# Designing a minibinder against a Sphingobacterium response regulatory domain

A phenylalanine projects from a helix of the target, a response regulatory domain-containing protein from Sphingobacterium. Around it lie a second phenylalanine, two leucines and an isoleucine, forming a greasy patch with polar and charged residues at its edges.

The target sequence: MHQHTLIVDDNRLNHFILDFLLRNSNSEIQPISYYNGFEVIEKLKQSDGPQEKFLIFLDINMPVINGWQVLEFIEESDLLENIKVIILTSEVTPQIKNRAFSYNSVINFVEKPINKEKIMELIDCE

The starting design, a 63-residue minibinder: SIEALREQVFILRLFLRRYPPRDGADDAEIAETRAQALRQLPELAVAIPVAKAEQRRSGGHNQ

Predicted complex (target, then binder):
């Protein structure tokens, strides 16, 4: 039973902030950073199927392959039931929130900036 | 939330204290992250008072 926590965001500072919060909420979590949608999709294609579970903190606004395209890949994937996605975004509108939750992998939609208490809620809710 | 903004300021300051500029040995990724942190801190210094003002207007009153 292998669980991987992934951070997908094109902004390097966002990785530092979220990595710090995750590690300080649970020292066993060692997040893996991906800086675009292509990199994370390639990681997911290499999965050992039902033996690997993924919790993905996903930014929507990324160049080339954005977060929506990542969500579409997951939705059509055999891995769908093994992947849980938390959307982190700077803008929260009803349209974006409704679209995010139209994907079966999305378990939460959170406005940046995020704090430690919210992180702890999210990682305990598997 | 105001707590999240303050926590971000703390984390950015922690990064800057642990990775000060260094002659000739500075990692390019660290230098870029430092530059981003230095750009964000003034923005957060403005955002926190604005968020406090908005919280007071929308905080309601049960008193």
């Amino acid at each position: 039973m292998h669980q991987h926590t992934l951070i997908v965001d094109d902004n390097r500072l966002n990785h530092f902030i979220l990595d710090f919060l995750l590690r300080n909420s649970n020292s066993e979590i060692q997040p893996i950073s991906y800086y675009n949608g292509f990199e994370v999709i390639e990681k997911l294609k290499q999965s050992d199927g039902p033996q690997e579970k993924f919790l993905i903190f996903l930014d929507i606004n990324m160049p080339v392959i954005n977060g929506w395209q990542v969500l579409e890949f997951i939705e059509e994937s055999d891995l769908l039931e093994n992947i849980k996605v938390i959307i982190l975004t700077s803008e929260v509108t009803p349209q974006i929130k409704n679209r995010a939750f139209s994907y079966n992998s999305v378990i939460n939609f959170v406005e940046k900036p995020i704090n430690k208490e919210k992180i702890m809620e999210l990682i305990d809710c598997e | 939330s105001i707590e999240a903004l303050r926590e971000q300021v703390f984390i950015l300051r922690l990064f800057l204290r642990r990775y000060p500029p260094r002659d000739g040995a500075d990692d390019a990724e660290i230098a870029e992250t430092r530059a981003q942190a230095l750009r964000q801190l003034p923005e957060l210094a403005v955002a926190i008072p604005v968020a406090k003002a908005e919280q007071r207007r929308s905080g309601g009153h049960n008193q």

Nothing here is measured in a lab: every structure and every effect on binding is a computational prediction. Each step makes one or more mutations in the current lead, meaning the best binder so far. The starting design has no reliable modelled position on the target.

1. What happens to binding with Glu7Gln, Leu12Phe and Phe15Tyr? It is predicted to weaken. All three sit in the binder's first helix, where they remove a charge, enlarge a hydrophobic side chain and add a hydroxyl. Neither design can be placed with confidence, so contacts cannot explain the difference. The starting design remains the current lead.

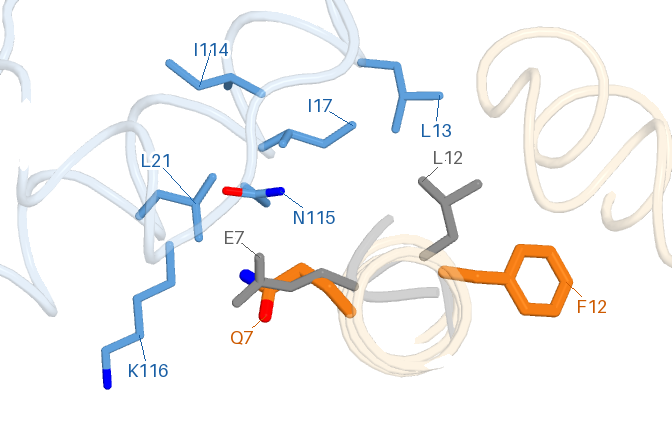
Glu7Gln and Leu12Phe, with old side chains in gray, new ones in orange, and target residues including Leu13, Leu21 and Lys116 in blue. Each close-up shows one of several predicted models, with close polar atoms joined by dashes; only those that persist from model to model count as bonds in the text.

2. Would a variant with Phe15Tyr and Pro42Ala lose its grip on the target? No, its predicted grip tightens greatly, and it becomes the current lead. The binder now has a defined position, with Tyr15 against target Leu13 and Phe16. Ala42 makes no lasting contact, but replacing a proline may steady the second helix. Either mutation could be responsible, although Tyr15 was not enough to help the combination in step 1.

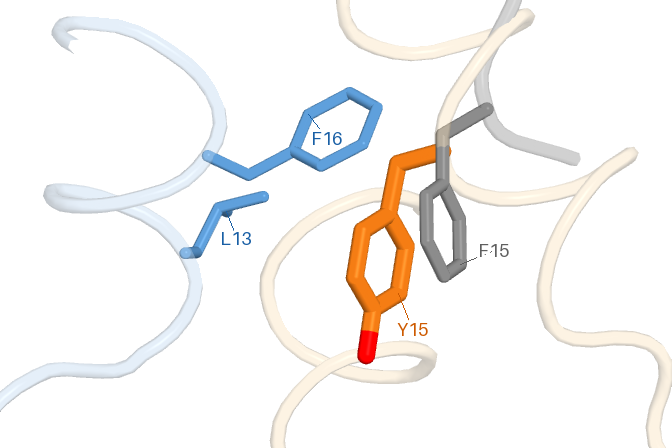
Phe15Tyr beside target Leu13 and Phe16.

3. Is binding enhanced by Ile11Ala, Leu12Phe and Gln40Phe? No, it is predicted to fall sharply. In the current lead, Ile11 nestles among target Phe16, Ile17, Phe20 and Leu21, Leu12 rests on target Leu13, and Gln40, in the second helix, grazes Leu13 and Ile17. The variant has no reliable placement. Alanine would leave much of that hydrophobic patch uncovered, a plausible cause, though the other mutations may contribute.

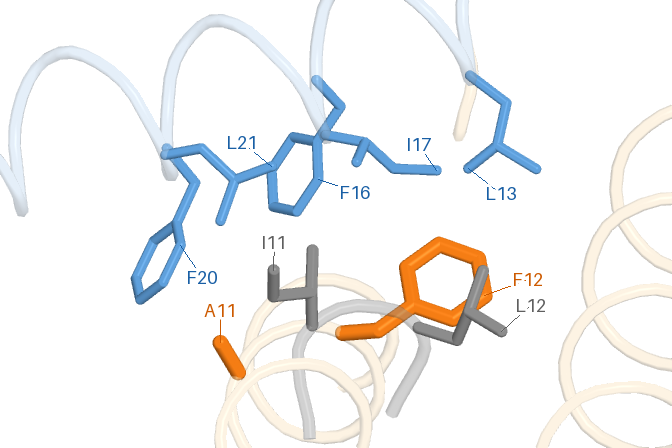
Ile11Ala and Leu12Phe laid onto the earlier design's pose, with target Leu13, Phe16, Ile17, Phe20 and Leu21.

4. True or false: Glu7Asp, Phe10Leu and Leu12Phe would cost the design some binding? True, and the predicted loss is large. Glu7 lies against target Leu21 and Lys116 and hydrogen bonds to the Lys116 backbone, while Phe10 and Leu12 meet target Phe20 and Leu13, respectively. Aspartate may be too short for that bond, or Phe12 too bulky, but the variant's position is too uncertain to tell.

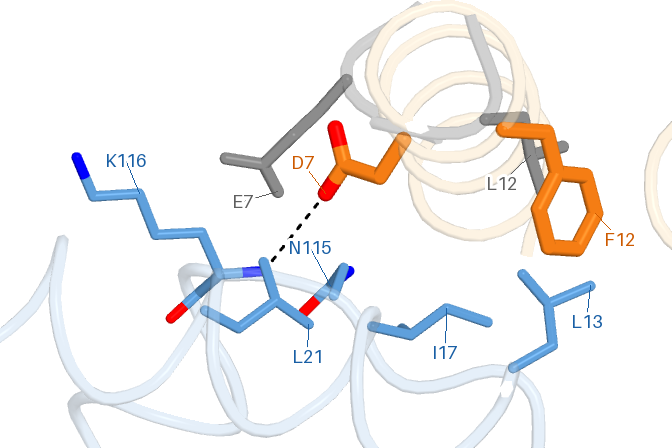
Glu7Asp and Leu12Phe near target Leu13, Leu21 and Lys116.

5. Is the variant with Leu12Thr and Ala37Leu worth pursuing? No, it is predicted to bind far worse. Leu12 and Ala37 touch target Leu13 from different binder helices, and with both changed the binder no longer docks convincingly. Threonine offers less hydrophobic surface from one helix, while leucine may crowd the target from the other.

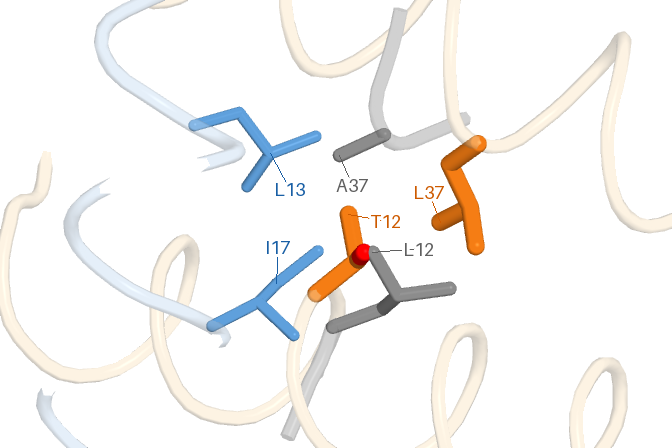
Leu12Thr and Ala37Leu around target Leu13 and Ile17.

6. What happens if we go with Glu7Tyr, Phe10Gln and Gln36Met? Predicted binding gets much weaker. Gln36, in the second helix, hydrogen bonds to target Asn11 and leans on Leu13, and methionine is a poor substitute in such a bond. The contacts of Glu7 with target Lys116 and of Phe10 with target Phe20 are also at risk. No dependable arrangement emerges, and the blame cannot be divided.

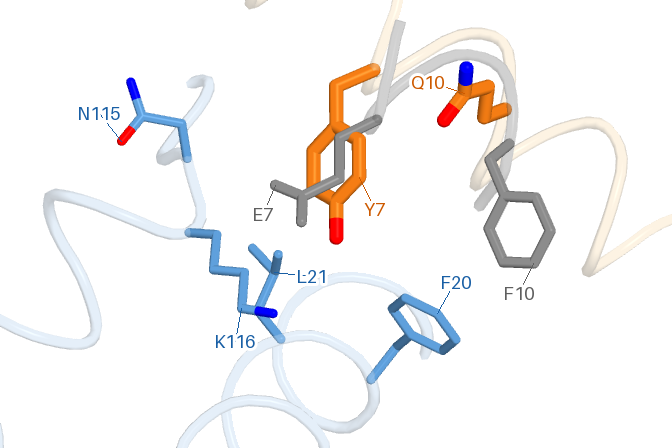
Glu7Tyr and Phe10Gln with target Phe20, Leu21 and Lys116.

7. Would Ala4Ser, Phe10Met and Arg18His loosen the binder's grip? No, the predicted grip stays about the same. Ala4 rests on target Asn115, whereas Ser4 only brushes Asn115 and Glu117. Met10 keeps the contact with target Phe20, suggesting that a ring is optional here. In the binder's loop, His18 reaches target Phe16, which Arg18 does not, and Tyr15 and Tyr19 pick up target Arg12. The added contacts bring no net gain, and the current lead stays.

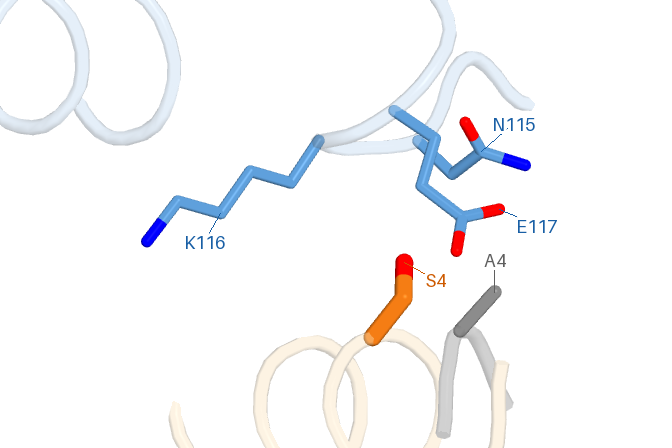
Ala4Ser beside target Asn115, Lys116 and Glu117.

8. Do Glu7Arg and Tyr19Phe enhance binding? No, they are predicted to diminish it. Arg7 still lies against target Leu21 and Lys116 and adds a salt bridge to Glu117, but the hydrogen bond to the Lys116 backbone is gone. Phe19 touches target Phe16 just as Tyr19 does. The salt bridge may not repay the lost bond, though the missing tyrosine hydroxyl could also matter.

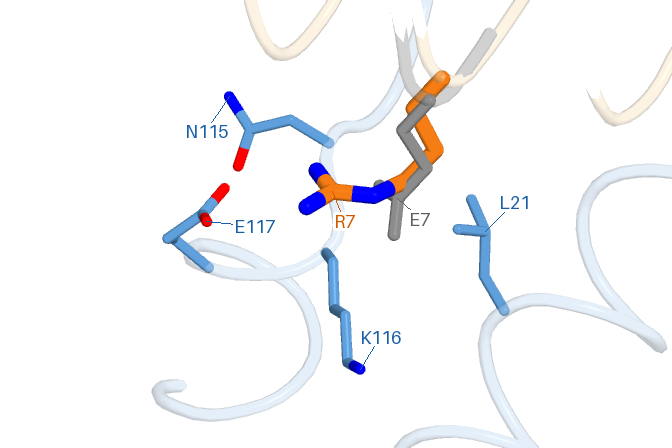
Glu7Arg with target Leu21, Lys116 and Glu117.

9. True or false: Gln8Arg would cost some binding? False; it gains predicted binding and joins the current lead. Gln8, in the first helix, only skims target Pro113 and Ile114, whereas Arg8 lies against Ile17. Binder Arg18 also gains contact with target Phe16. No salt bridge appears, so the benefit may come from the hydrocarbon stretch of arginine covering the edge of the greasy patch.

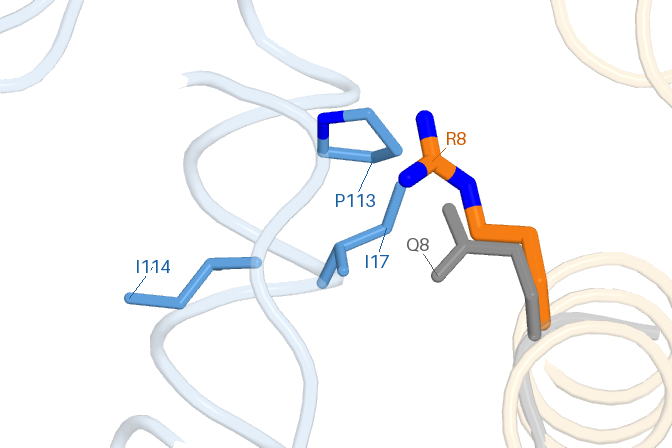
Gln8Arg with target Ile17, Pro113 and Ile114.

10. Is Gln55Glu worth pursuing? Not for binding, which is predicted to be essentially unchanged. This position lies far along the second helix, and neither side chain keeps any contact with the target, so the new charge probably has little to act on. The mutation is not kept.

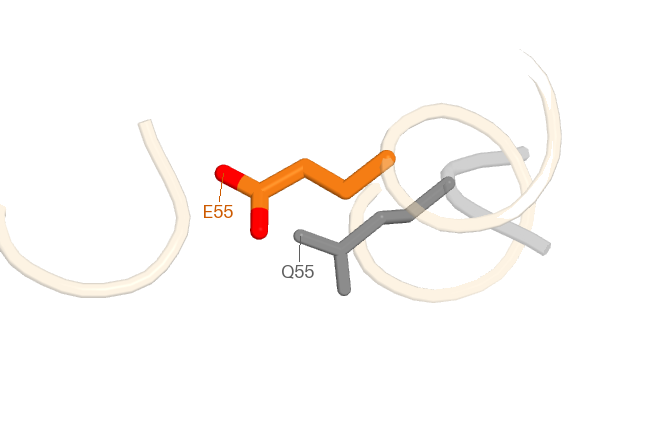
Gln55Glu, with no target residue close enough to be drawn.

11. What happens to binding with Tyr19Pro, Glu43Ala and Gly60Arg? It is predicted to improve, and all three enter the current lead. Position 19 gives up its contact with target Phe16, as does Arg18, and Pro20 takes over. Binder Arg22 and Asp23 gain backbone hydrogen bonds to target Arg12, while Glu29 loses a packing contact with it. Positions 43 and 60 make no lasting contact before or after. Proline restricts the backbone and may reshape the loop favorably, but its effect is not isolated.

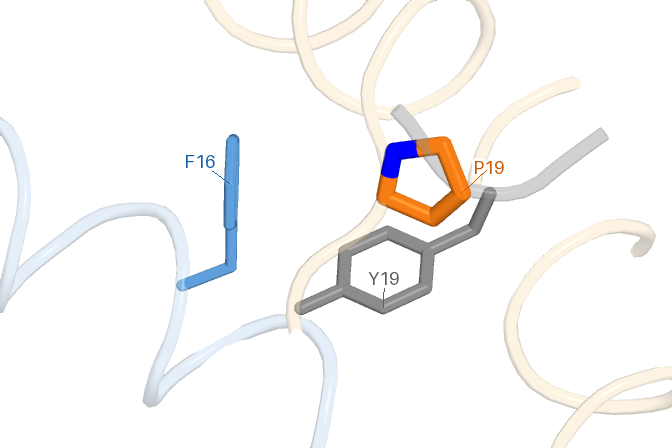
Tyr19Pro beside target Phe16.

12. Would the binder lose grip with Arg22Val, Asp23Phe and Gln36Lys? Yes, its predicted grip loosens greatly. Val22 touches target Arg12 and Phe23 just grazes it, but both backbone hydrogen bonds disappear, along with the bond from Asp23 to target Tyr35. Lys36 meets target Asn11 without the hydrogen bond of Gln36, and leaves Leu13. Simple contact seems a poor replacement for this polar network.

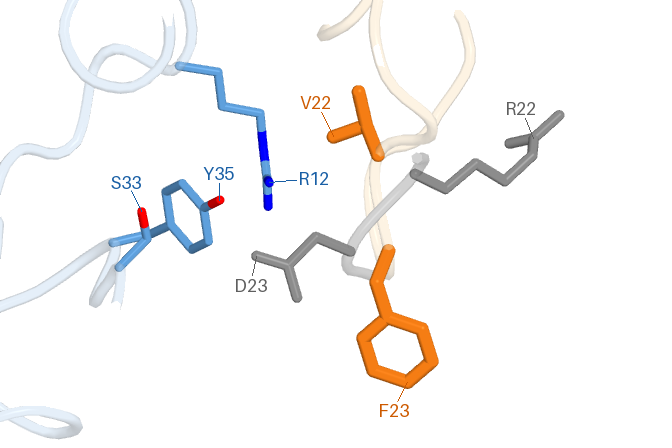
Asp23Phe and Arg22Val with target Arg12, Ser33 and Tyr35.

13. Is binding enhanced by Phe10Val and Ile11Asn? No, it is predicted to be greatly diminished. Valine shortens the side chain that reaches target Phe20, and asparagine puts a polar amide where Ile11 meets target Phe16, Ile17, Phe20 and Leu21. The variant finds no trustworthy position. Burying an amide without hydrogen bond partners is costly, which makes Asn11 the likelier culprit.

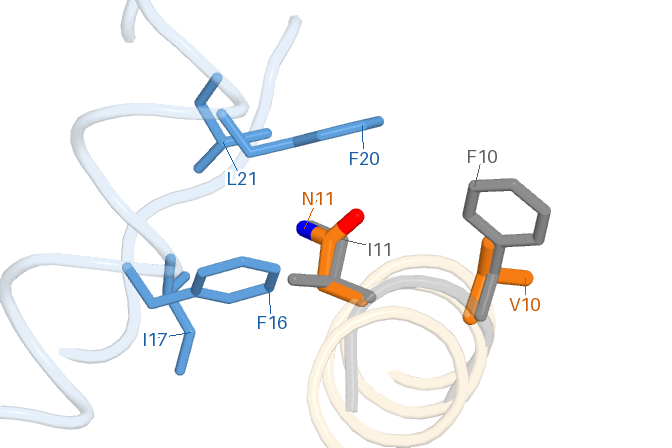
Ile11Asn and Phe10Val laid onto the earlier design's pose, with target Phe16, Ile17, Phe20 and Leu21.

14. True or false: Asp23Met and Gly24Asp would cost some binding? True, with a large predicted loss. Asp23 bonds to target Arg12 and Tyr35, and Gly24 lightly touches Arg12, but neither replacement holds a contact. Binder Arg22 and Thr33 lose their hold on Arg12 too. The loop seems to pull away, perhaps for want of the aspartate's bonding or the glycine's flexibility.

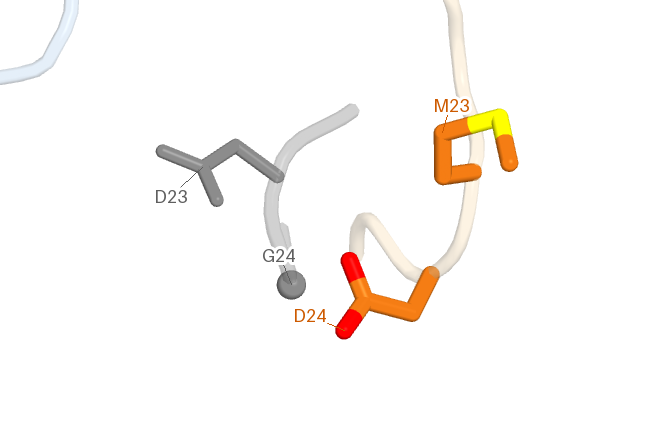
Asp23Met and Gly24Asp, with the old binder laid onto the new pose and no target residue close enough to be drawn.

15. Is the pairing of Leu12Phe and Asp23Asn worth pursuing? No, it is expected to bind far worse. Phe12 keeps target Leu13 and adds Ile17, while Asn23 retains the hydrogen bonds to target Arg12 and Tyr35 and loses only the packing against Tyr35. These contacts hardly explain so large a drop. Crowding at position 12, or the loss of a negative charge near Arg12, could be responsible.

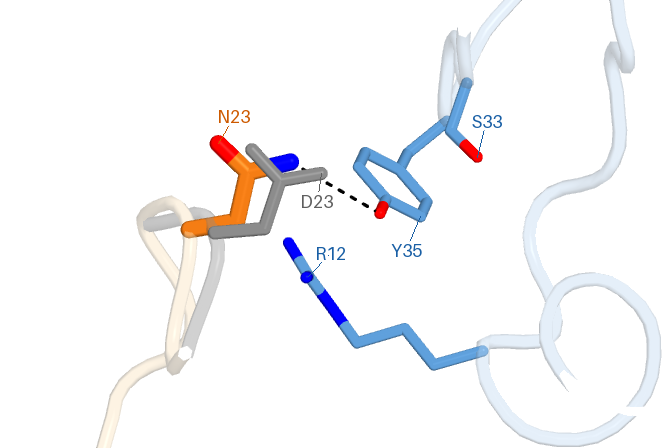
Asp23Asn with target Arg12, Ser33 and Tyr35.

16. What happens if we go with Ile11Tyr alone? Predicted binding becomes much weaker. Tyr11 still meets target Ile17, Phe20 and Leu21 but loses Phe16. Along the same binder helix, Ala4 leaves target Asn115, and Arg8 moves from target Ile17 to Pro113. The larger ring probably fits the patch badly and nudges the helix out of place.

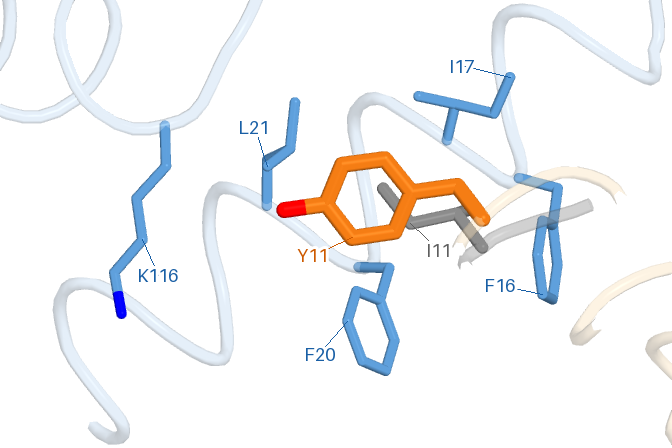
Ile11Tyr among target Phe16, Ile17, Phe20 and Leu21.

17. Would Phe10Leu loosen the binder's grip? No, the modelled grip is about the same, and the current lead stays. Leu10 has no lasting contact with target Phe20, so that contact appears to add little. This suggests that the losses in steps 4, 6 and 13 owe more to the mutations accompanying those at position 10.

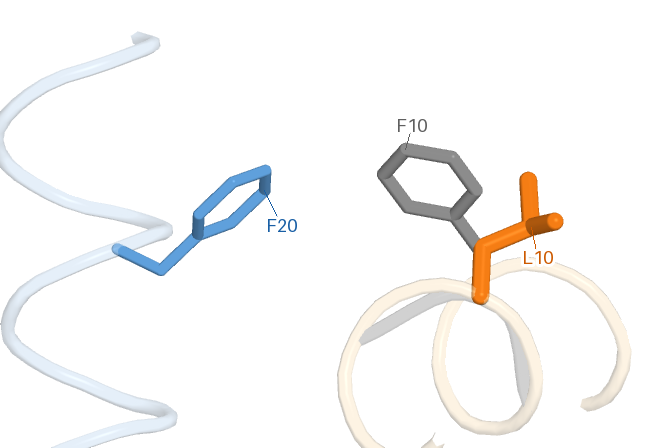
Phe10Leu beside target Phe20.

18. Is binding enhanced by Arg8Tyr and Asp23Asn? No, the prediction is a steep decline. Tyr8 keeps target Ile17 and adds Pro113, and Asn23 again preserves its hydrogen bonds while losing the packing on target Tyr35. Asp23Asn is shared with step 15, which strengthens the suspicion that the charge matters, although neither step tests it alone.

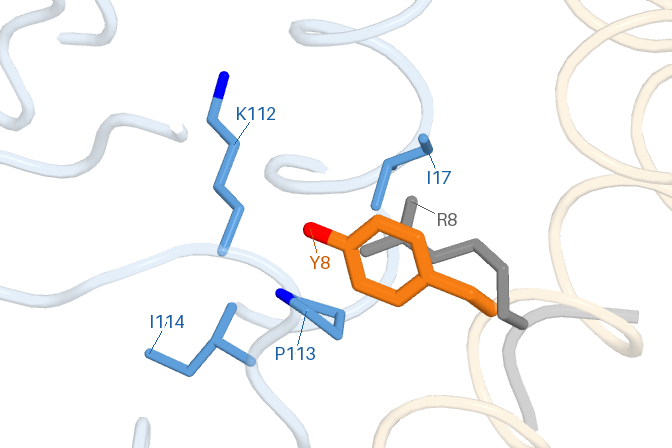
Arg8Tyr with target Ile17, Pro113 and Ile114.

19. True or false: Pro20Gln and Ala37Met would cost some binding? True; much of the predicted binding is lost. Pro20 rests on target Phe16 and Ala37 on target Leu13, whereas the variant cannot be placed reliably. Glutamine may slacken the loop, and methionine, like leucine in step 5, may be too big for position 37.

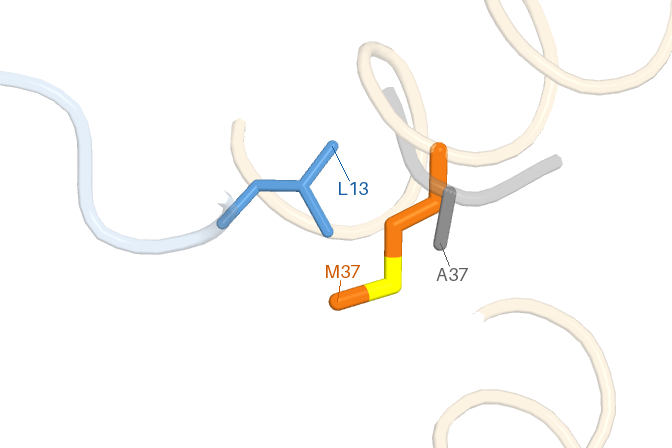
Ala37Met beside target Leu13.

The best design overall comes from step 11 and carries Gln8Arg, Phe15Tyr, Tyr19Pro, Pro42Ala, Glu43Ala and Gly60Arg. It is predicted to bind far better than the start, and its interface is modelled with confidence.

Its sequence: SIEALRERVFILRLYLRRPPPRDGADDAEIAETRAQALRQLAALAVAIPVAKAEQRRSGRHNQ

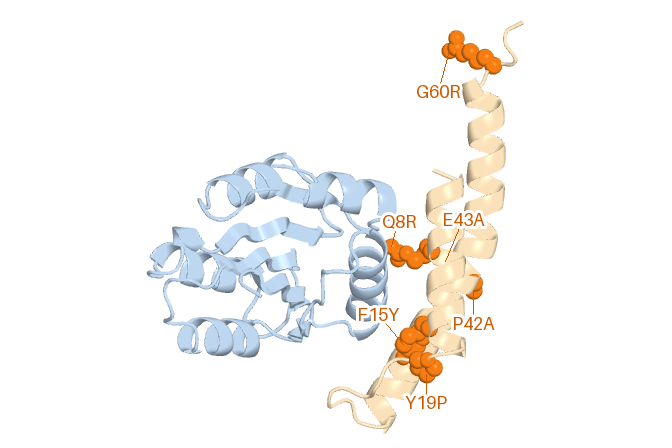
The whole final complex, with the target in pale blue, the binder in pale orange, and side chains that differ from the start as orange spheres.

So what does this target want from a binder? The predictions favor a helix that fits closely over its hydrophobic patch. Binder Ile11 is central, touching target Phe16, Ile17, Phe20 and Leu21, and a medium-sized, branched hydrophobic side chain seems best there. Tyrosine is harmful on its own, and alanine and asparagine both appear in much poorer variants. Binder Leu12, Leu14 and Tyr15 extend the cover, and Arg8, lying on target Ile17, is the one gain traced to a single mutation.

At the edges, the predictions favor specific polar partners: binder Glu7 for the backbone of target Lys116, Gln36 for target Asn11, and Asp23 for target Tyr35. The favored loop sets Pro20 on target Phe16 and offers backbone hydrogen bonds from positions 22 and 23 to target Arg12, which also forms a salt bridge with binder Glu29.

They argue against enlarging Ala37 or replacing Glu7, Leu12, Asp23 or Gln36, although that evidence comes entirely from combined mutations. Binder position 10 tolerates leucine or methionine, and position 55 accepts glutamate. Added bulk is no shortcut here, since aromatic replacements can reach new target residues in variants that are still predicted to bind far worse.